# Nanobody design against a caspase recruitment domain from Popillia japonica

Target, the caspase recruitment domain: MDIKQVLTLRNLHSNIVHQCNFQMLLPHLMEHCVFSREDYPLCHKNGIHLGDEILFVLPTKGPQAFNHFVRALEETKQQNIADHIMKTLNEF

Starting nanobody, numbered sequentially rather than by an antibody scheme: QVQLVETGGGLVQPGGSLRLSCTASGFTFSSYWMTWYRQAPGKQRELVAVINGSGGSTNYTDSVRGRFTISRDNTKNMVYLQMNSLKPEDTAVYYCNVLRGDSWGQGTQVTVSS

Structure prediction before any mutation:
Amino acid sequence: MDIKQVLTLRNLHSNIVHQCNFQMLLPHLMEHCVFSREDYPLCHKNGIHLGDEILFVLPTKGPQAFNHFVRALEETKQQNIADHIMKTLNEF
Amino acid sequence: QVQLVETGGGLVQPGGSLRLSCTASGFTFSSYWMTWYRQAPGKQRELVAVINGSGGSTNYTDSVRGRFTISRDNTKNMVYLQMNSLKPEDTAVYYCNVLRGDSWGQGTQVTVSS
């Protein structure tokens, strides 16, 4: 991921982990090939712990990982979170 | 002001090893995730590795997993990248970065060539 994208997610970390439904995101992140079956241990985490882990590993998931994360939010009806992320990124 | 100084780059043959160091100042080091990025000629800068504030969690891009190891020493404000089994495609300028702002050091050149 680009450093400005990583910084955006890091700056919003607390907001994202408390507001986002990560259990809904996981199937979409796997469908977009952001996560694979080797990331299966994430399925055993819940709530804030799942969010913390996803946001920690996401930077290493390739140059498109940020865009796939935002798209997963949109696909799961979490547009307000996606919009906040994109607004913060555009302010860099 | 955040300052980042990378050292330890050099010329090595394929299969060789290097250990990069990054000295960080101007922030509370243990509070921040640290990263290594690299930029090959004509390529965009790419993330290589990430380590959390305590050093208890690390992650890597697939191209370096199993070969590179990120670590930190919070008593010395240092982050390290141990690079083993180096390949020509690892040739790049390597940068450490703090996930607090967009400050960059000068980087350190790693060249892997036979």
């Amino acid at each position: 991921m680009d450093i400005k994208q990583v910084l955006t997610l890091r700056n919003l970390h607390s907001n994202i982990v408390h507001q986002c439904n990560f259990q809904m995101l996981l199937p979409h992140l796997m469908e977009h090939c952001v996560f694979s079956r080797e990331d299966y241990p994430l399925c055993h985490k819940n709530g804030i712990h799942l969010g913390d882990e996803i946001l920690f590993v996401l930077p290493t998931k390739g140059p498109q990982a940020f865009n796939h994360f935002v798209r997963a939010l949109e696909e799961t009806k979490q547009q307000n979170i996606a919009d906040h992320i994109m607004k913060t990124l555009n302010e860099f | 002001q955040v300052q980042l100084v990378e050292t330890g780059g050099g010329l090595v043959q394929p299969g060789g090893s290097l250990r990069l160091s990054c000295t960080a100042s101007g922030f509370t080091f243990s509070s921040y995730w640290m990263t290594w990025y690299r930029q090959a000629p004509g390529k965009q800068r790419e993330l290589v590795a990430v380590i959390n504030g305590s050093g208890g969690s690390t992650n890597y891009t697939d191209s370096v997993r199993g070969r590179f190891t990120i670590s930190r020493d919070n008593t010395k404000n240092m982050v390290y990248l141990q690079m083993n089994s180096l390949k020509p495609e690892d040739t790049a300028v390597y940068y450490c970065n703090v996930l607090r702002g967009d400050s960059w050091g000068q980087g350190t050149q790693v060249t892997v060539s036979s």

All structures and outcomes described here were computed, and none was measured in an experiment.

## CDR3 and the target's first helix

With N97Y in the binder's CDR3, the predicted complex seemed far more loosely bound. The original asparagine had rested against target I3, whereas the tyrosine design could not be placed reliably on the target. The large ring and its hydroxyl may have been difficult to accommodate there. The starting sequence remained the template, meaning the best design so far and the basis for the next.

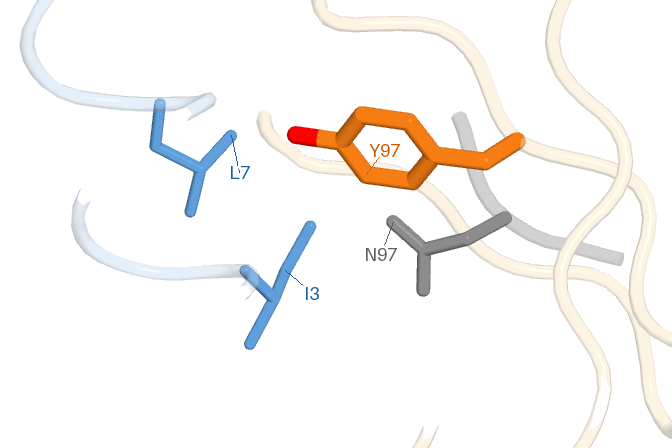
N97Y beside target I3 and L7, with the old side chain in gray, the new one in orange and the target's residues in blue. These views use one predicted model apiece and draw its polar contacts as dashes; the text counts only contacts that most of the models share.

The substitution L99A weakened predicted binding relative to the template. Binder L99 had lain against V6 and L7 on the target's first helix, but alanine only grazed these residues and R10. A single methyl group probably covered too little of this hydrophobic patch, and leucine was retained.

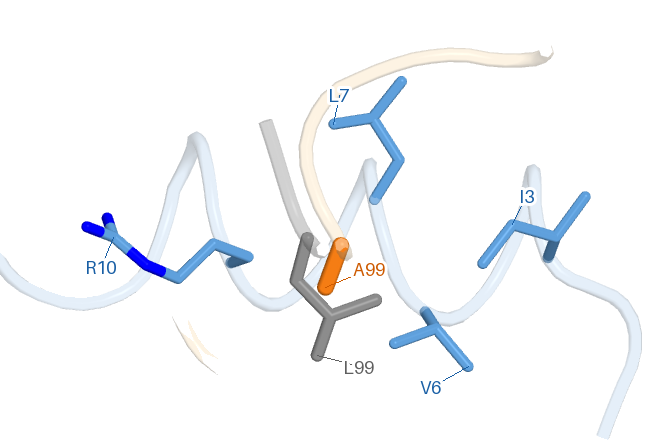
L99A with target I3, V6, L7 and R10.

## CDR2 and the surface around target F56

Predicted affinity after N59Y and L99V stood far below that of the template. Binder N59, in CDR2, had fitted against target F56, V57 and T60, while L99 had covered V6 and L7. No dependable binding arrangement emerged for the pair. Tyrosine may have crowded a site suited to a smaller residue, but the two effects could not be separated, and neither substitution was kept.

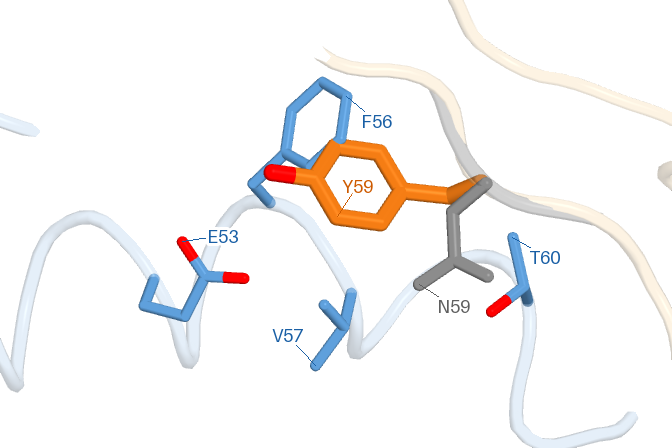
N59Y near target E53, F56, V57 and T60, with the variant superimposed on the template's pose.

With N52I and N97F, the modelled complex seemed more loosely bound. Isoleucine at binder position 52 settled against target F56, which asparagine had only brushed, and F97 reached target L7 as well as I3. However, the hydrogen bond from binder framework residue Y37 to the backbone of target M1 disappeared, as did the packing of L99 on L7. The new hydrophobic contacts may therefore have come at the expense of existing ones. The template was unchanged.

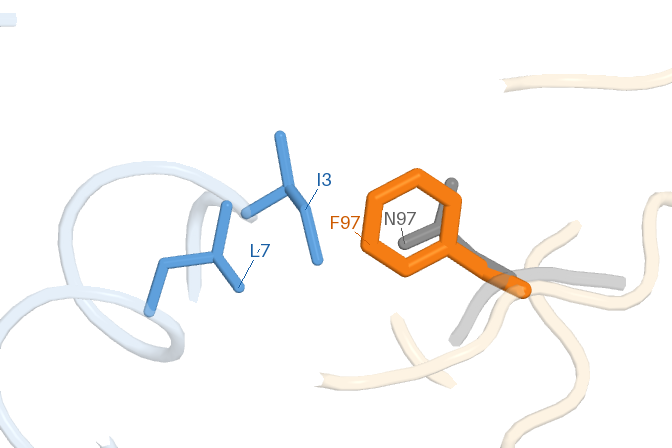
N97F with target I3 and L7.

T58F lowered predicted binding compared with the template. Both threonine and phenylalanine at this CDR2 position made only glancing contact with target F56, so the ring added no appreciable packing. The contacts did not explain the decline, and threonine stayed.

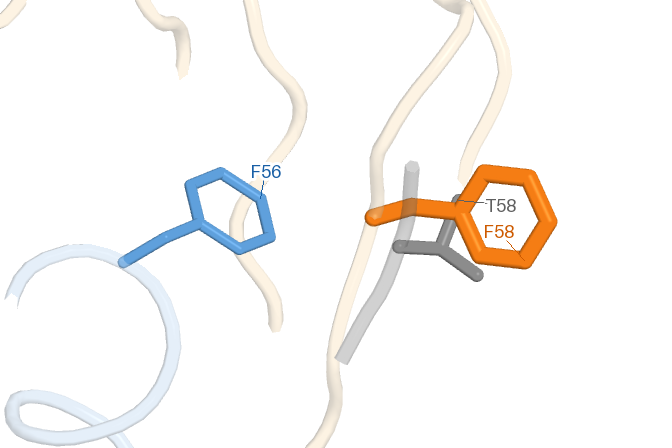
T58F beside target F56.

## The CDR3 residues near target L7

Computed affinity after T58L and G101W fell far below the template's. Binder T58 had been at the margin of target F56 and G101 at the margin of L7, and the new design had no credible pose. Replacing glycine with tryptophan both adds bulk and restricts the backbone, which could have disturbed CDR3, although the leucine may also have contributed. Both were discarded.

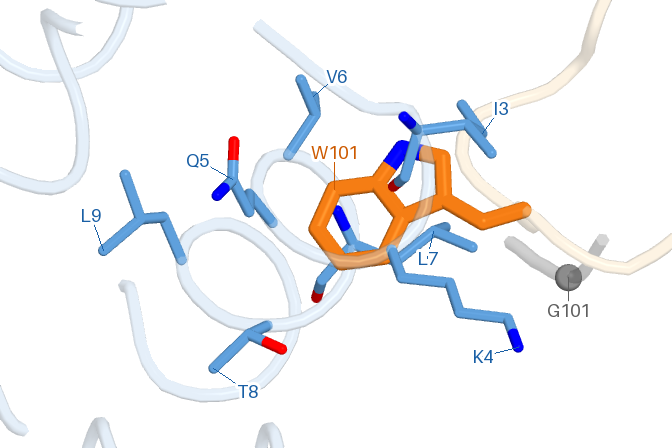
G101W beside target residues I3 to L9, with the variant superimposed on the template's pose.

With D102R, the predicted complex seemed much more loosely bound. The binder's aspartate had scarcely contacted target L7, yet reversing its charge left the binding geometry unresolved. Repulsion was a plausible cause, since this target helix carries the positively charged K4 and R10. Aspartate was retained.

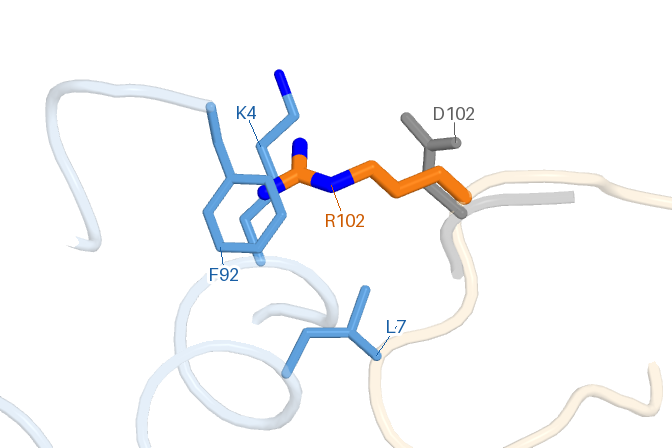
D102R near target K4, L7 and F92, with the variant superimposed on the template's pose.

R100K improved predicted binding over the template. Arginine and lysine both carry a positive charge, and each merely skimmed target L7 from this CDR3 position. The contacts offered no explanation for the gain, but the K100 design became the new template.

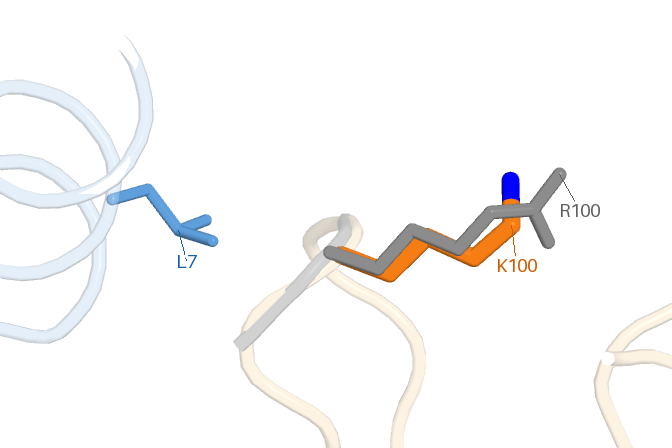
R100K beside target L7.

Affinity after L99K was predicted to be far below that of the template. Leucine had supplied a nonpolar surface for target V6 and L7, whereas lysine gave no trustworthy placement of the binder. A positive charge was probably unwelcome on that hydrophobic patch, particularly so near target R10. The substitution was dropped.

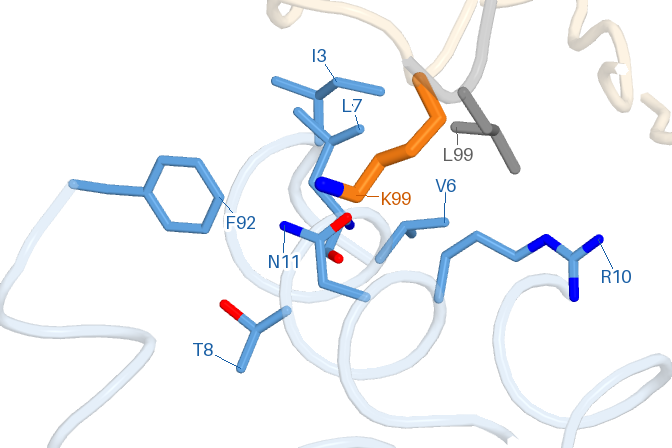
L99K near target V6, L7, R10 and their neighbours, with the variant superimposed on the template's pose.

## The charged residues flanking the hydrophobic patches

With S57R and L99V, the modelled complex seemed more tightly bound. Binder R57 preserved the serine's contact with target F56 and added salt bridges to target D52 and E53. V99 packed against R10 in addition to V6 and L7. Elsewhere, binder Y37 gained a hydrogen bond to the backbone of target I3, and binder D102 came to lie against target K4 and form a salt bridge with it, while binder W33 lost contact with target H13.

These changes suggested a small adjustment of the whole binder, leaving complementary charges beside both hydrophobic patches. This design alone could not apportion the gain, and both substitutions entered the template. It did show that valine was acceptable at position 99, which made tyrosine the likelier liability in the earlier N59Y and L99V pair.

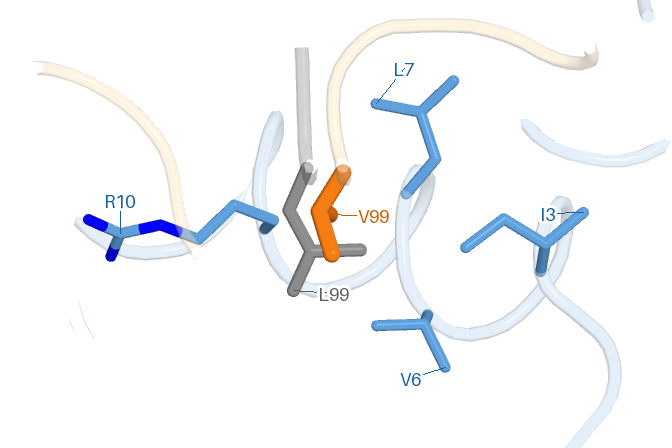
L99V with target I3, V6, L7 and R10.

Together, W33Y and V99A caused a large deterioration in predicted binding. Binder W33, in CDR1, had covered target R10 and F56, but tyrosine only just reached R10. Alanine gave up the valine's packing on V6, L7 and R10, making a backbone hydrogen bond to R10 instead. Binder N59 gained a hydrogen bond to target T60, but Y37 and N97 lost their respective hydrogen bond and packing with target I3, and D102 no longer packed on K4. The new polar contacts apparently could not compensate for two smaller side chains, and the template stood.

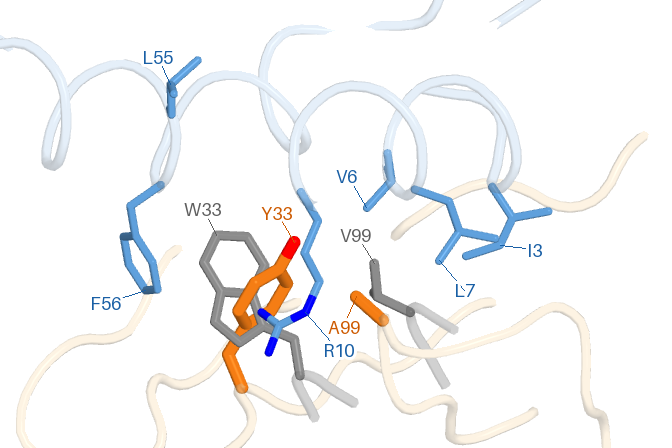
V99A and W33Y with target I3, V6, L7, R10, L55 and F56.

Predicted affinity after K100F stood well below the template's, by a large margin. Phenylalanine made no more of target L7 than lysine had, and binder D102 lost both its packing and its salt bridge with target K4. Position 100 thus seemed to act indirectly, perhaps by influencing how CDR3 presented D102. Lysine was kept.

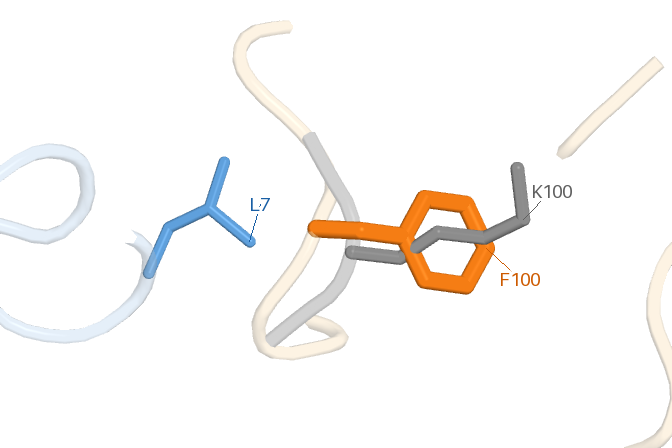
K100F beside target L7.

With R57H and D102S, the computed complex seemed far more loosely bound. Histidine still lay against target F56 but did not reproduce the salt bridges to D52 and E53, and serine had no stable contact in place of the aspartate's pairing with K4. Binder W33 regained target H13, while binder T61 lost target T60. The removal of both sets of charge pairs was the likely cause, though their shares were unknown. Neither substitution was adopted.

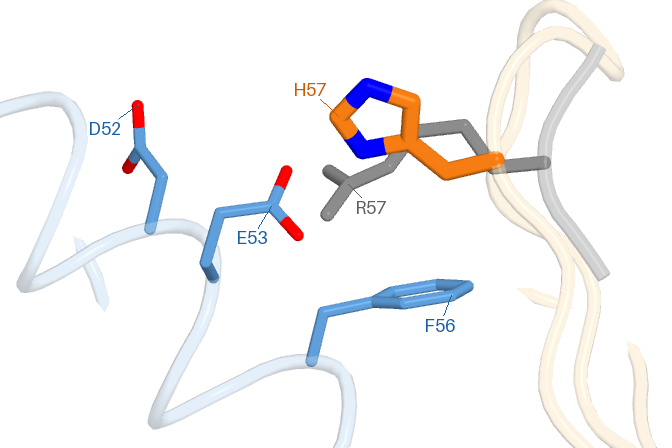
R57H with target D52, E53 and F56.

V99L and K100R, which restored the starting CDR3, sharply reduced predicted binding. Leucine contacted target V6 and L7 but no longer packed on R10, and arginine remained peripheral to L7. The hydrogen bond from binder Y37 to the I3 backbone was lost, along with both interactions of D102 with target K4. Because R57 was still present, it was evidently insufficient by itself to sustain these contacts. V99 and K100 stayed in the template.

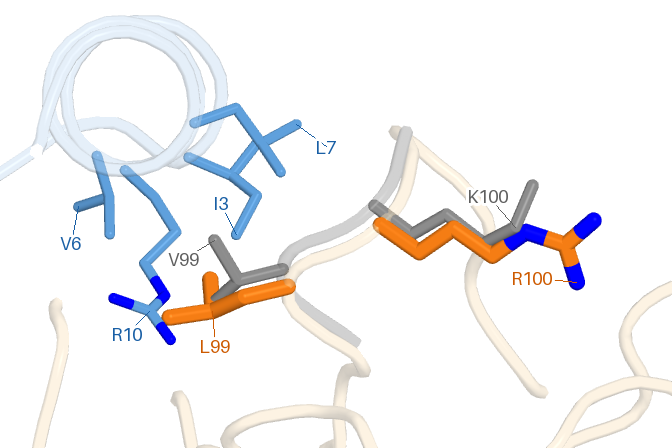
V99L and K100R with target I3, V6, L7 and R10.

## CDR2 and the base of CDR3

Modelled affinity after T58M and N97Q stood above that of the template. Binder M58 remained at the edge of target F56, and Q97 packed on target I3 as asparagine had. Glutamine, longer by one methylene and flexible, may have fitted I3 more comfortably than the aromatic residues tested there. The contacts did not identify the source of the gain, however, and both substitutions were carried into the new template.

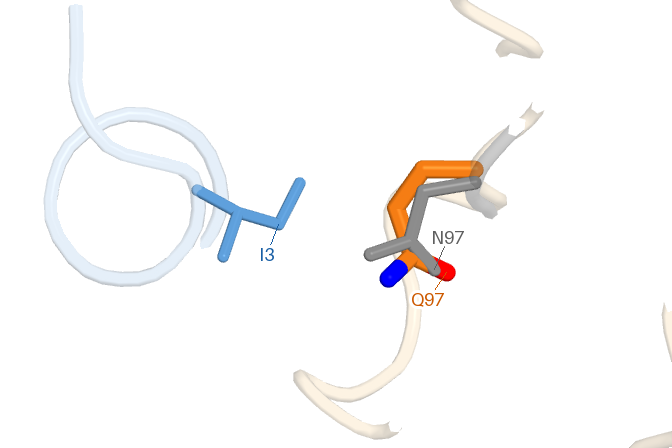
N97Q beside target I3.

With N59W and V98L, the predicted complex seemed much more loosely bound. Binder N59 had packed on target F56, V57 and T60, whereas V98 had only slight contact with I3. The design could not be positioned with confidence. As with N59Y, a large ring at position 59 may have obstructed a close fit, although neither aromatic residue was tested alone. The pair was rejected.

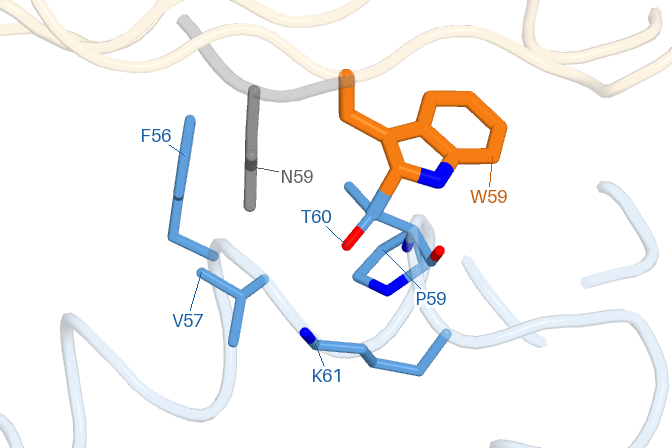
N59W with target F56, V57, P59, T60 and K61.

I51L and V99D greatly weakened predicted binding. Binder I51 had been marginal to target F56, but V99 had been seated against V6, L7 and R10, and no reliable pose remained after their replacement. Aspartate might in principle have paired with R10, yet it also brought a charge to the hydrophobic patch. That cost was consistent with the L99K result, though an effect of I51L could not be excluded. The template was retained.

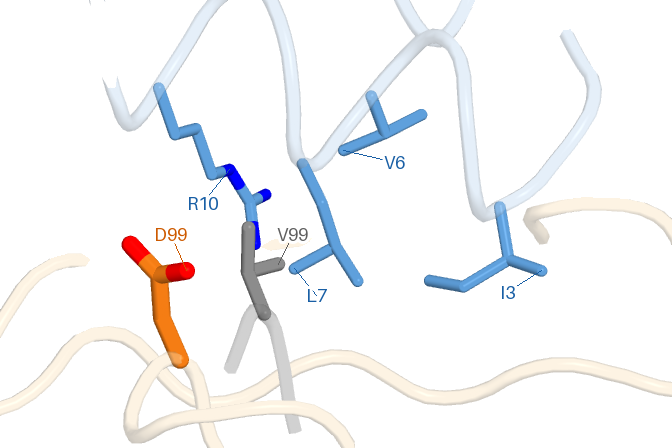
V99D with target I3, V6, L7 and R10.

Predicted affinity after R57S stood far below that of the template. In this template, binder R57 packed on target F56 and formed a salt bridge with E53; with serine, there was no convincing pose. This single reversion showed that arginine mattered in this background, probably because it combined the reach and charge needed for the acidic site. R57 was kept.

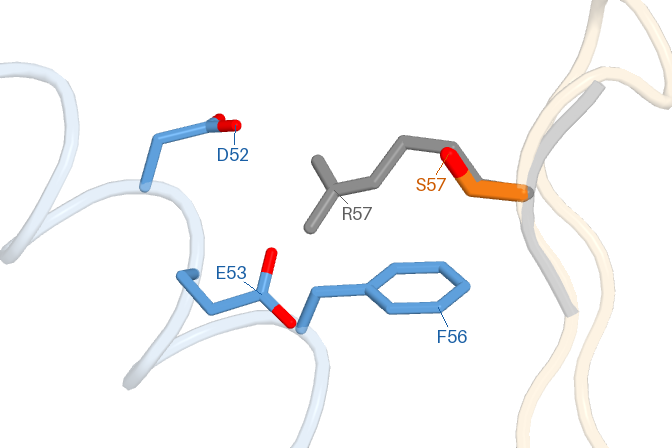
R57S near target D52, E53 and F56, with the variant superimposed on the template's pose.

## The complete interface

The best design overall carried S57R, T58M, N97Q, L99V and R100K. It was predicted to bind far better than the starting nanobody, and its interface was modelled with confidence.

Final nanobody: QVQLVETGGGLVQPGGSLRLSCTASGFTFSSYWMTWYRQAPGKQRELVAVINGSGGRMNYTDSVRGRFTISRDNTKNMVYLQMNSLKPEDTAVYYCQVVKGDSWGQGTQVTVSS

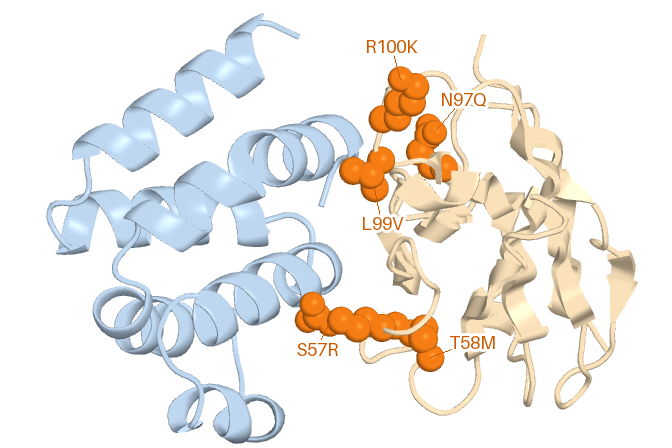
The whole final complex, with the target in pale blue, the binder in pale orange and the side chains that differ from the start as orange spheres.

The predictions favored a binder that covered two largely hydrophobic surfaces. At the target's N-terminus, I3 was met by binder Y37, Q97 and W104, with Y37 also hydrogen-bonding to the M1 and I3 backbone, while V99 covered V6, L7 and R10. On the second surface, binder W33, V50, R57 and N59 surrounded target F56, and L47, N59 and T61 met target T60. Complementary charges flanked these surfaces, with binder R57 paired to target E53 and binder D102 to target K4. Two like-charge approaches remained untested: binder D62 near target E38, and binder R65 near target K61.

The favored side chains were a long cationic residue at binder position 57, an acidic one at 102 and a branched hydrophobic one at 99, where valine served well alongside K100. Tryptophan at 33, amides at 59 and 97, and methionine at 58 also belonged to the best design, although their support came mostly from paired substitutions. The predictions argued against alanine or a charge at 99, a positive charge at 102, and aromatic rings at 58, 97 and 100, and probably at 59 and 101. Added bulk was not in itself rewarded, and even substitutions with little direct contact were best judged by whether the neighbouring packing and salt bridges survived.